Substitutions in a nanobody modelled against a DUF2089 domain-containing protein

The target, a DUF2089 domain-containing protein from Planctomycetota (possibly one domain of it): MALHPLESLSVEDKEFVLRFVLASGSLKDVAQAYGVSYPTLRTRLDQLIARLNEIAAGRTPDPMAELIASMVDRGQLGTKEAMRLLTTHRQSLAQTKEEQRG

The starting nanobody (VHH): QVQLVESGGGLVQAGDSLRLSCAASGRESDIKSMGWFRQAPGKERERVASIVLDIAIADYADSVKGRFTISRDNAKRTLYLQMNTLKPEDTAVYYCAALYKRKWQYWGQGTQVTVSS

Co-folded model of the target and the binder:
């Protein structure tokens, strides 16, 4: 039985969706309510949208990418470092898939 | 009615690291975010970092991005600020704060951080 894409979201992502909708889609309102900057919320929303698009297309989230994203969201990893890790990870995956096709 | 107590400040040299702690006690219902602020002599208090407790979003001032990390241990009710690669410009009194009804309503007493060159 396939899950609705929203059911596949983490508890933290589900809570963000709830607060965003209750604010009538106003990121400015959410920013004020949570004491964070608008650009930070814009980035988080864009990441959520990308995640939902992948789920709706039937693609399974990459566990490494999910871990890295979670660490950035919790303030445990810088955005620059996260992008470096993701790039290397994806290059490694692409190389491994090419070798297995051989 | 939340009480906040900071610790971990001190005198260090440029390039060193420090970790600040903020113990929270009292009634934490309706506290959605916590943060660290700092005030250097002759300057206005500025937000350094904040974290949204239930959503796990962290936000940083540009001057500390990549060097400072905010985190929360929910079991211990403790907020942390890991400060790496400290600079003399980071010298300030650091305050823990909690957001209530869209205002940074609750504040700790502050802890001094001094970074010598």
């Amino acid at each position: 039985m396939a899950l609705h894409p929203l059911e596949s979201l983490s508890v933290e992502d589900k809570e963000f969706v709830l607060r965003f909708v209750l604010a009538s889609g106003s990121l400015k309102d959410v920013a004020q309510a949570y004491g964070v900057s608008y650009p930070t919320l814009r980035t988080r929303l864009d990441q959520l949208i990308a995640r939902l698009n992948e789920i709706a297309a039937g693609r399974t989230p990459d566990p490494m990418a999910e871990l890295i994203a979670s660490m950035v969201d919790r303030g445990q990893l810088g955005t620059k470092e996260a992008m470096r890790l993701l790039t290397t990870h994806r290059q490694s995956l692409a190389q491994t898939k090419e070798e297995q096709r051989g | 009615q939340v009480q906040l107590v900071e610790s971990g400040g001190g005198l260090v040299q440029a390039g060193d690291s420090l970790r600040l702690s903020c113990a929270a006690s009292g009634r934490e219902s309706d506290i959605k975010s916590m943060g660290w602020f700092r005030q250097a002599p002759g300057k206005e208090r500025e937000r350094v970092a904040s974290i949204v407790l239930d959503i796990a979003i962290a936000d940083y001032a540009d001057s500390v991005k990549g060097r400072f990390t905010i985190s929360r241990d929910n079991a211990k009710r403790t907020l942390y600020l890991q400060m790496n690669t400290l600079k003399p410009e980071d010298t300030a009194v650091y305050y823990c704060a909690a957001l209530y009804k869209r205002k940074w309503q609750y504040w700790g007493q502050g802890t001094q951080v001094t970074v010598s060159s």

The site comprised target helix residues E12, E15, F16, R19, D29, V30, Q32, A33, Y34, T40, L41 and R44, plus loop residues G35, V36 and S37. Numbering is sequential along each chain and follows no antibody scheme. All structures and outcomes here were computed, and none was measured in a lab. Each candidate put substitutions into the best nanobody so far, called the template, and was compared with it.

1. S33R+V52G changed CDR1's S33, which hydrogen-bonded to the backbone of target Y34, and CDR2's V52, which packed against the same tyrosine. Predicted binding was far weaker. No reliable complex emerged, so crowding by arginine and lost packing from glycine were both possible causes.

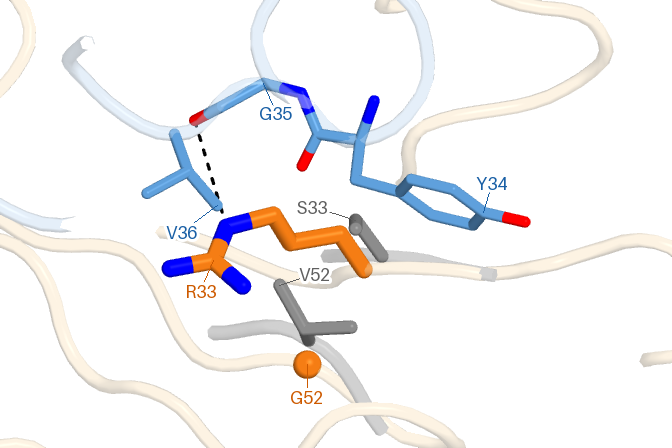
S33R+V52G near target Y34, G35 and V36, with old side chains gray, new ones orange and target residues blue. These views use one predicted model apiece and draw its polar contacts as dashes; some don't hold up in repeat predictions, and the text doesn't count them.

2. L99H replaced a CDR3 leucine lying against target Y34 and G35. Predicted binding stayed about level. Histidine kept those contacts, touched target A33 and hydrogen-bonded to the backbones of Q32 and A33. Binder R102 lost its hold on target D29 and A33, perhaps cancelling the gain.

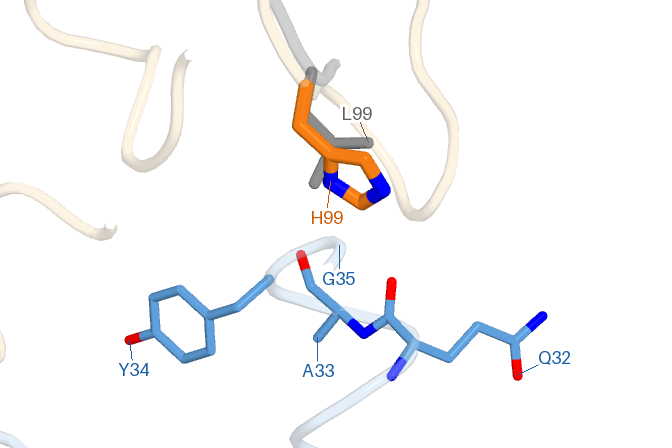
L99H beside target Q32, A33, Y34 and G35.

3. V52A+D54S shortened the valine against target Y34 and removed a CDR2 aspartate close to target E15. The pair outperformed the template in silico and was carried forward. Binder A52 still touched Y34, while S54 packed against E15 and hydrogen-bonded to Y34. Binder A56 gained a backbone hydrogen bond to target R44, and binder W104 left target G35. Relief of charge repulsion was a plausible reason, though neither substitution was tested alone.

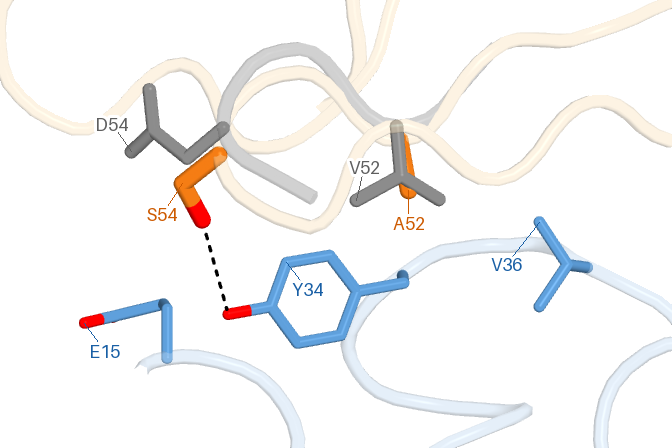
V52A+D54S with target E15, Y34 and V36.

4. K32E reversed the charge of a CDR1 lysine resting on target Y34. It was computed to be roughly neutral. Glutamate touched the same tyrosine, suggesting that this contact did not need a positive charge.

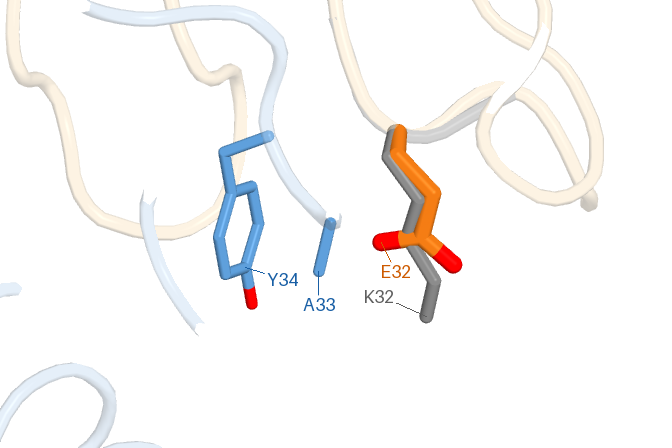
K32E overlaid near target A33 and Y34.

5. D59Q altered a CDR2 aspartate that packed against target V36, S37 and T40 and hydrogen-bonded to T40 and to both the side chain and backbone of S37. Predicted binding hardly moved. Glutamine lost T40 but kept V36 and the S37 bonds, and bonded to the backbone of target G35. Binder R47 and R102 gained hydrogen bonds while S50 and A56 lost theirs, apparently an even trade.

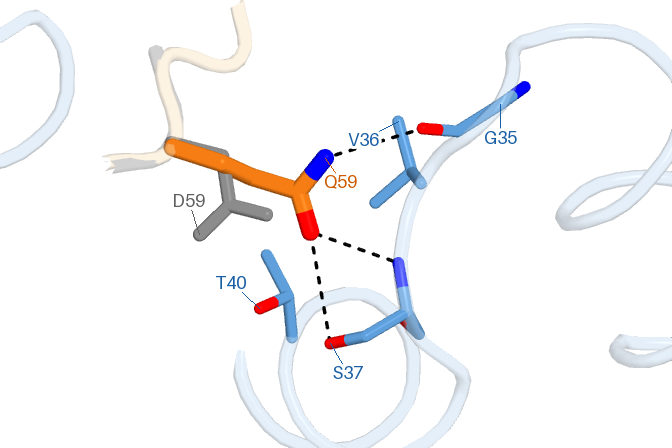
D59Q overlaid near target G35, V36, S37 and T40.

6. I55Y replaced a CDR2 isoleucine that sat against target E15, F16 and Y34, with its backbone hydrogen-bonded to target R44. The candidate was a far poorer predicted binder. It could not be placed with confidence, possibly because the rigid ring did not fit between the target's aromatic residues.

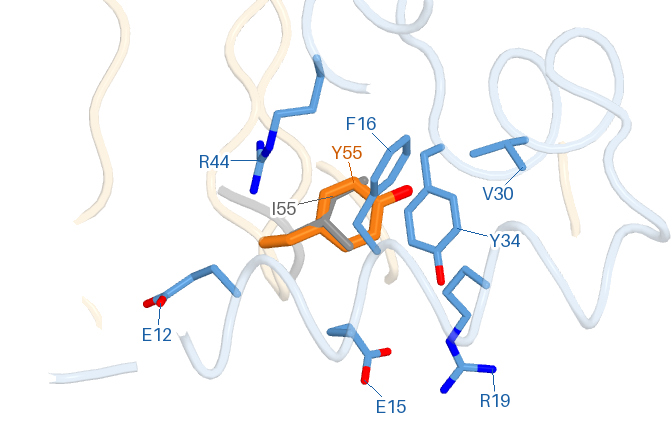
I55Y among target E15, F16, R19, Y34 and R44.

7. I55Y+I57P combined that tyrosine with a change to binder I57, which contacted target F16, L41 and R44. This was computed to be strongly unfavorable, and no dependable pose resulted. Proline may have distorted CDR2, but the tyrosine alone had already caused a large drop.

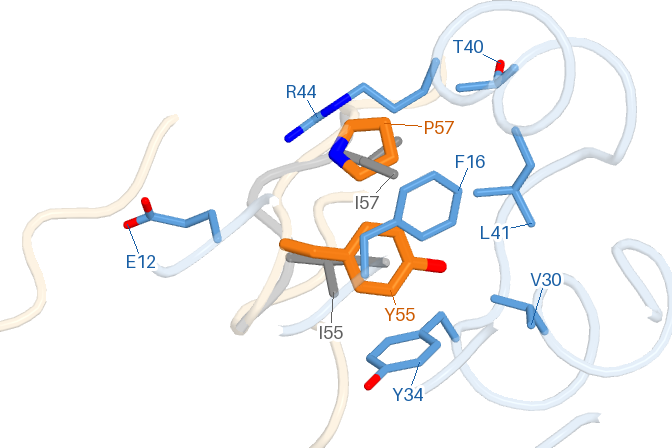
I55Y+I57P laid onto the earlier pose near target F16, Y34, L41 and R44.

8. S54N+A56W changed the serine touching target E15 and bonded to Y34, along with the alanine touching target E12 and bonded through its backbone to R44. The pair underperformed in silico. The new residues still met E15 and E12, but both hydrogen bonds disappeared. That loss may have outweighed new contacts between binder R102 and target Q32, although the two substitutions could not be judged separately.

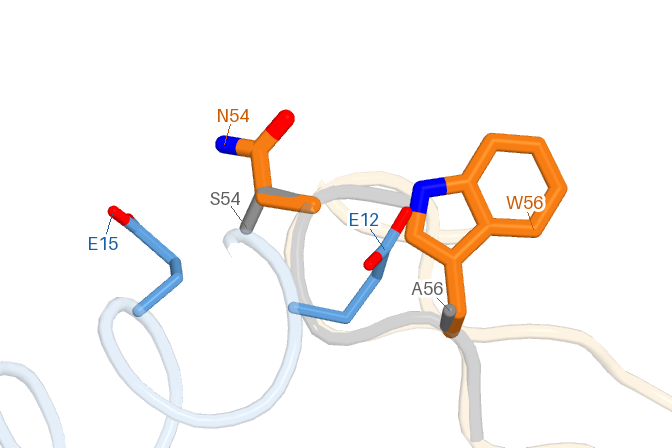
S54N+A56W overlaid near target E12 and E15.

9. D59N put a neutral amide in place of the aspartate engaging target V36, S37 and T40. Predicted binding was weaker. Asparagine retained only a hydrogen bond to T40. Shifts elsewhere resembled those with D59Q, so losing S37 and V36, which the equally neutral glutamine had kept, seemed a likelier cause than losing the charge itself.

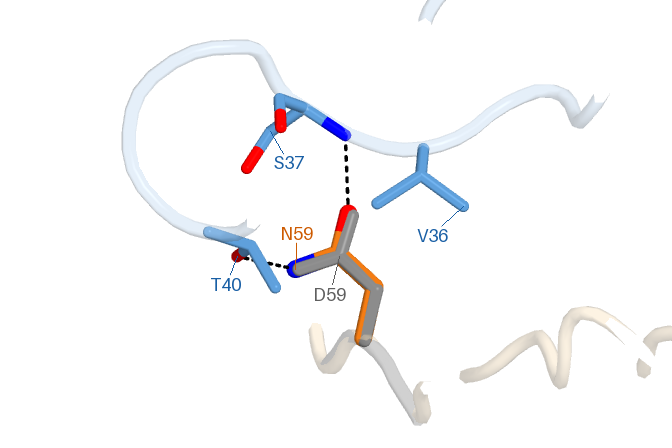
D59N overlaid near target V36, S37 and T40.

10. S50R+I55K replaced a CDR2 serine bonded to the backbone of target G35 and the isoleucine against target E15, F16 and Y34. Predicted binding fell sharply, leaving no trustworthy complex to inspect. Either long, charged side chain might have been hard to accommodate in the interface.

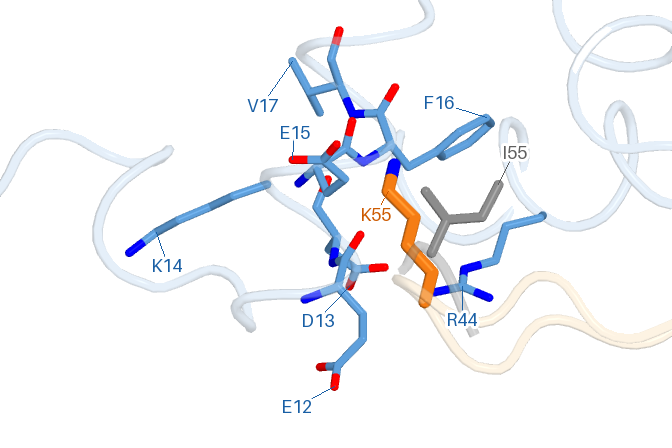
I55K laid onto the earlier pose near target E12, E15, F16 and R44.

11. I55M exchanged the same isoleucine, against target E15, F16 and Y34, for an unbranched side chain. The candidate was a better predicted binder and became the template. Methionine preserved those contacts and the backbone bond to target R44, and also reached target R19. Its flexible, nonpolar chain probably filled the space more completely.

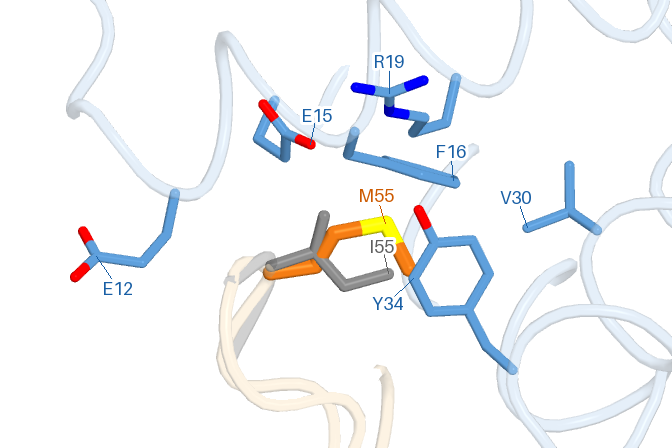
I55M overlaid among target E15, F16, R19 and Y34.

12. A56E added an acid where alanine touched target E12 and made a backbone bond to target R44. The candidate matched the template in silico. Both contacts survived, and although two negative charges now lay close together, solvent may have softened the repulsion.

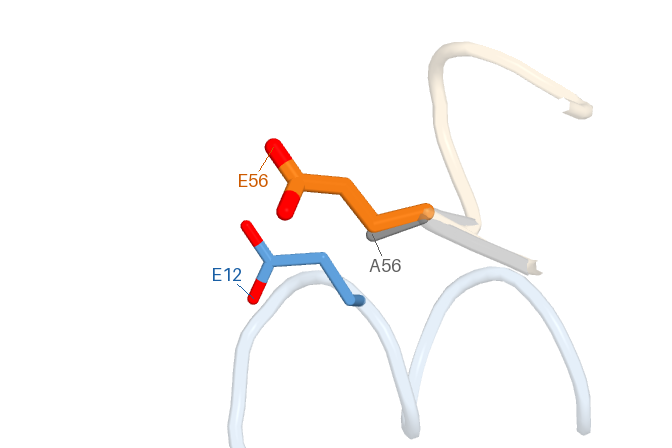
A56E beside target E12.

13. L99F enlarged the CDR3 leucine, which by now contacted only target Y34. Predicted binding was essentially unchanged. The ring spread over target A33, Y34 and G35, but binder S50 lost its bond to G35, possibly offsetting the extra packing.

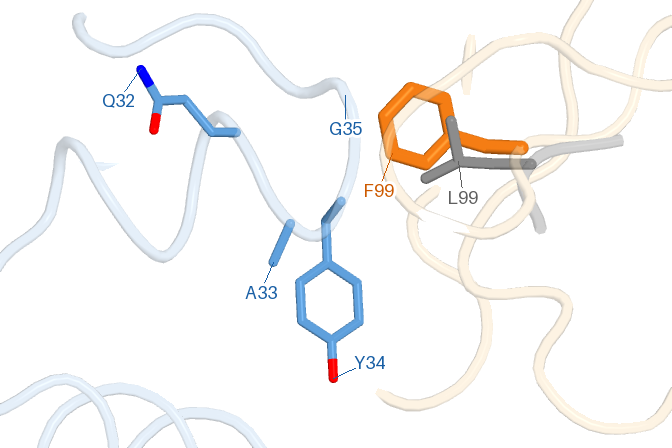
L99F with target Q32, A33, Y34 and G35.

14. L99R swapped that leucine on target Y34 for a positive residue. The computed effect was negligible. Arginine lay against target Y34 and G35 and bonded to the backbone of Q32. With such different side chains performing alike, position 99 appeared permissive.

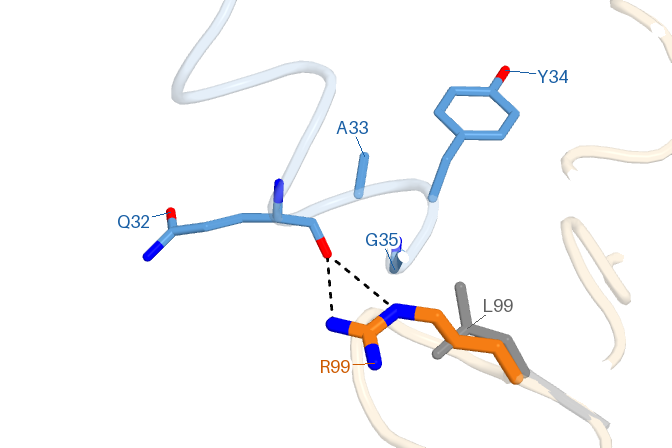
L99R near target Q32, A33, Y34 and G35.

15. M55H replaced the methionine contacting target E15, F16, R19, Y34 and R44. It underperformed by a wide margin in silico. Histidine gave up all of these and only grazed target E12. Binder A56 lost its packing with E12, and binder I57 left target F16 while gaining V36 and T40. A polar ring probably suited this spot poorly and unsettled its neighbors.

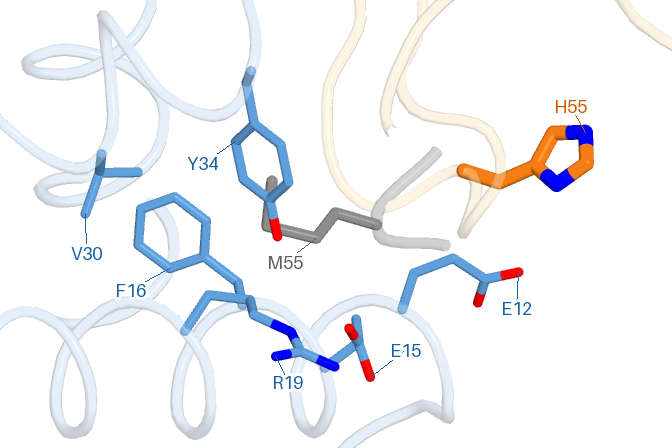
M55H among target E12, E15, F16, R19 and Y34.

16. R102S shortened a CDR3 arginine that leaned on target A33. The result was a comparable predicted binder. Serine only brushed target Q32 and A33, implying that the arginine had contributed little in this template.

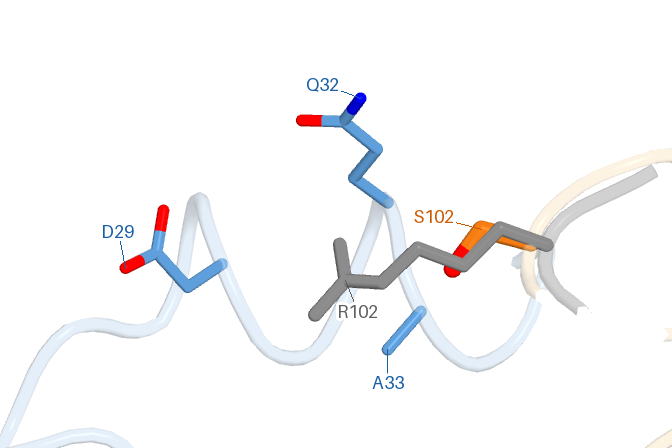
R102S near target D29, Q32 and A33.

17. S54P changed a serine whose only contact in this template was target E15. It was computed to be unfavorable. Proline still touched E15, so the contacts did not explain the result. Its restricted backbone and missing amide hydrogen may have strained CDR2.

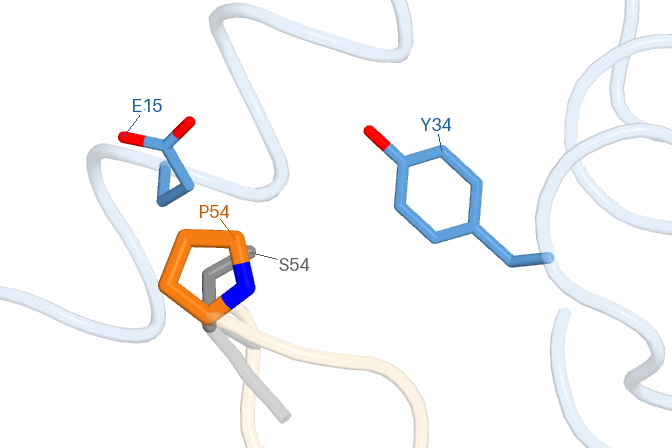
S54P beside target E15 and Y34.

18. S54R+D59L replaced the serine against target E15 and the aspartate bonded to target S37 and T40. Predicted binding was much weaker, and the binder's placement was uncertain. Leucine's side chain could not have supplied those hydrogen bonds, though the bulky arginine may also have contributed.

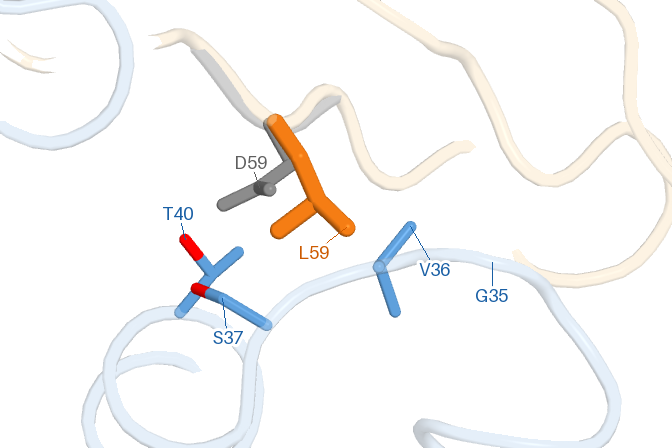
D59L laid onto the earlier pose near target G35, V36, S37 and T40.

19. K32D put a short acid in place of the lysine on target Y34. Predicted binding was stronger, and the substitution was kept. Aspartate still touched Y34 while binder L99 lost contact with it, which did not explain the gain. The starting lysine had been near target R19, so electrostatics may have helped, but K32E had made no difference. Side-chain length or the intervening I55M could have mattered.

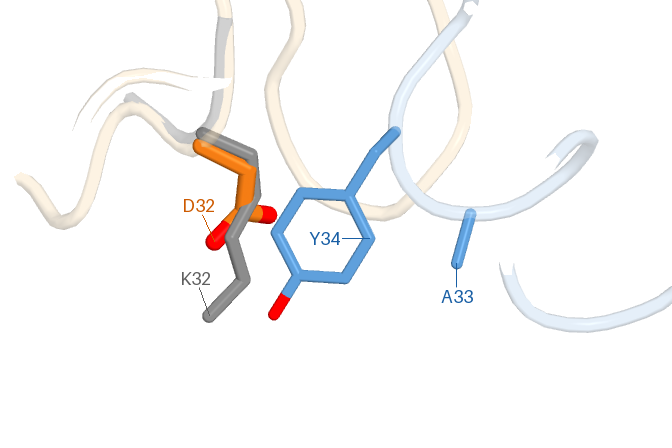
K32D beside target A33 and Y34.

Candidate 19, carrying K32D+V52A+D54S+I55M, was the best overall, with a confidently modelled interface and far stronger predicted binding than the start. Its sequence: QVQLVESGGGLVQAGDSLRLSCAASGRESDIDSMGWFRQAPGKERERVASIALSMAIADYADSVKGRFTISRDNAKRTLYLQMNTLKPEDTAVYYCAALYKRKWQYWGQGTQVTVSS

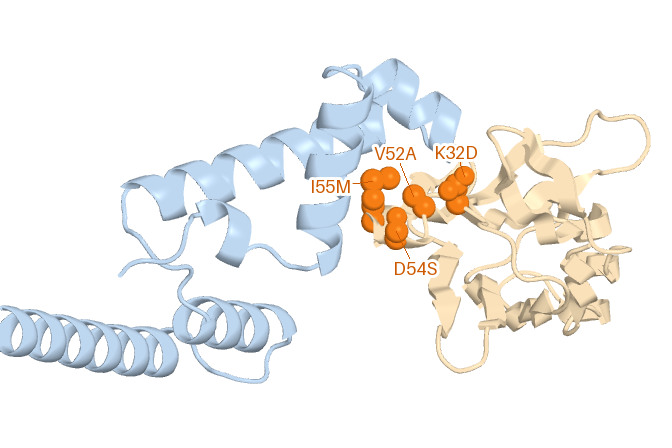
The final complex, with the target pale blue, the binder pale orange and side chains that differ from the start as orange spheres.

Against this target, the predictions favored an interface carried mainly by CDR2. Binder position 55 did best with a flexible, nonpolar methionine against target E15, F16, R19 and Y34, supported by binder I57 on target F16, L41 and R44. Position 59 suited a polar side chain that kept hydrogen bonds to target S37, as aspartate and glutamine did. Small residues at 52 and 54 were favored as a pair, and so was aspartate at 32 in the final background. Binder S33 and S50 bonded to the target backbone at Y34 and G35, whereas the changes at CDR3 positions 99 and 102 made little difference.

The predictions disfavored tyrosine or histidine at 55, proline at 54 and asparagine at 59. Arginine at 33, 50 or 54, glycine at 52, asparagine at 54, lysine at 55, tryptophan at 56, proline at 57 and leucine at 59 appeared only in unfavorable pairs, making them suspect without showing their individual effects.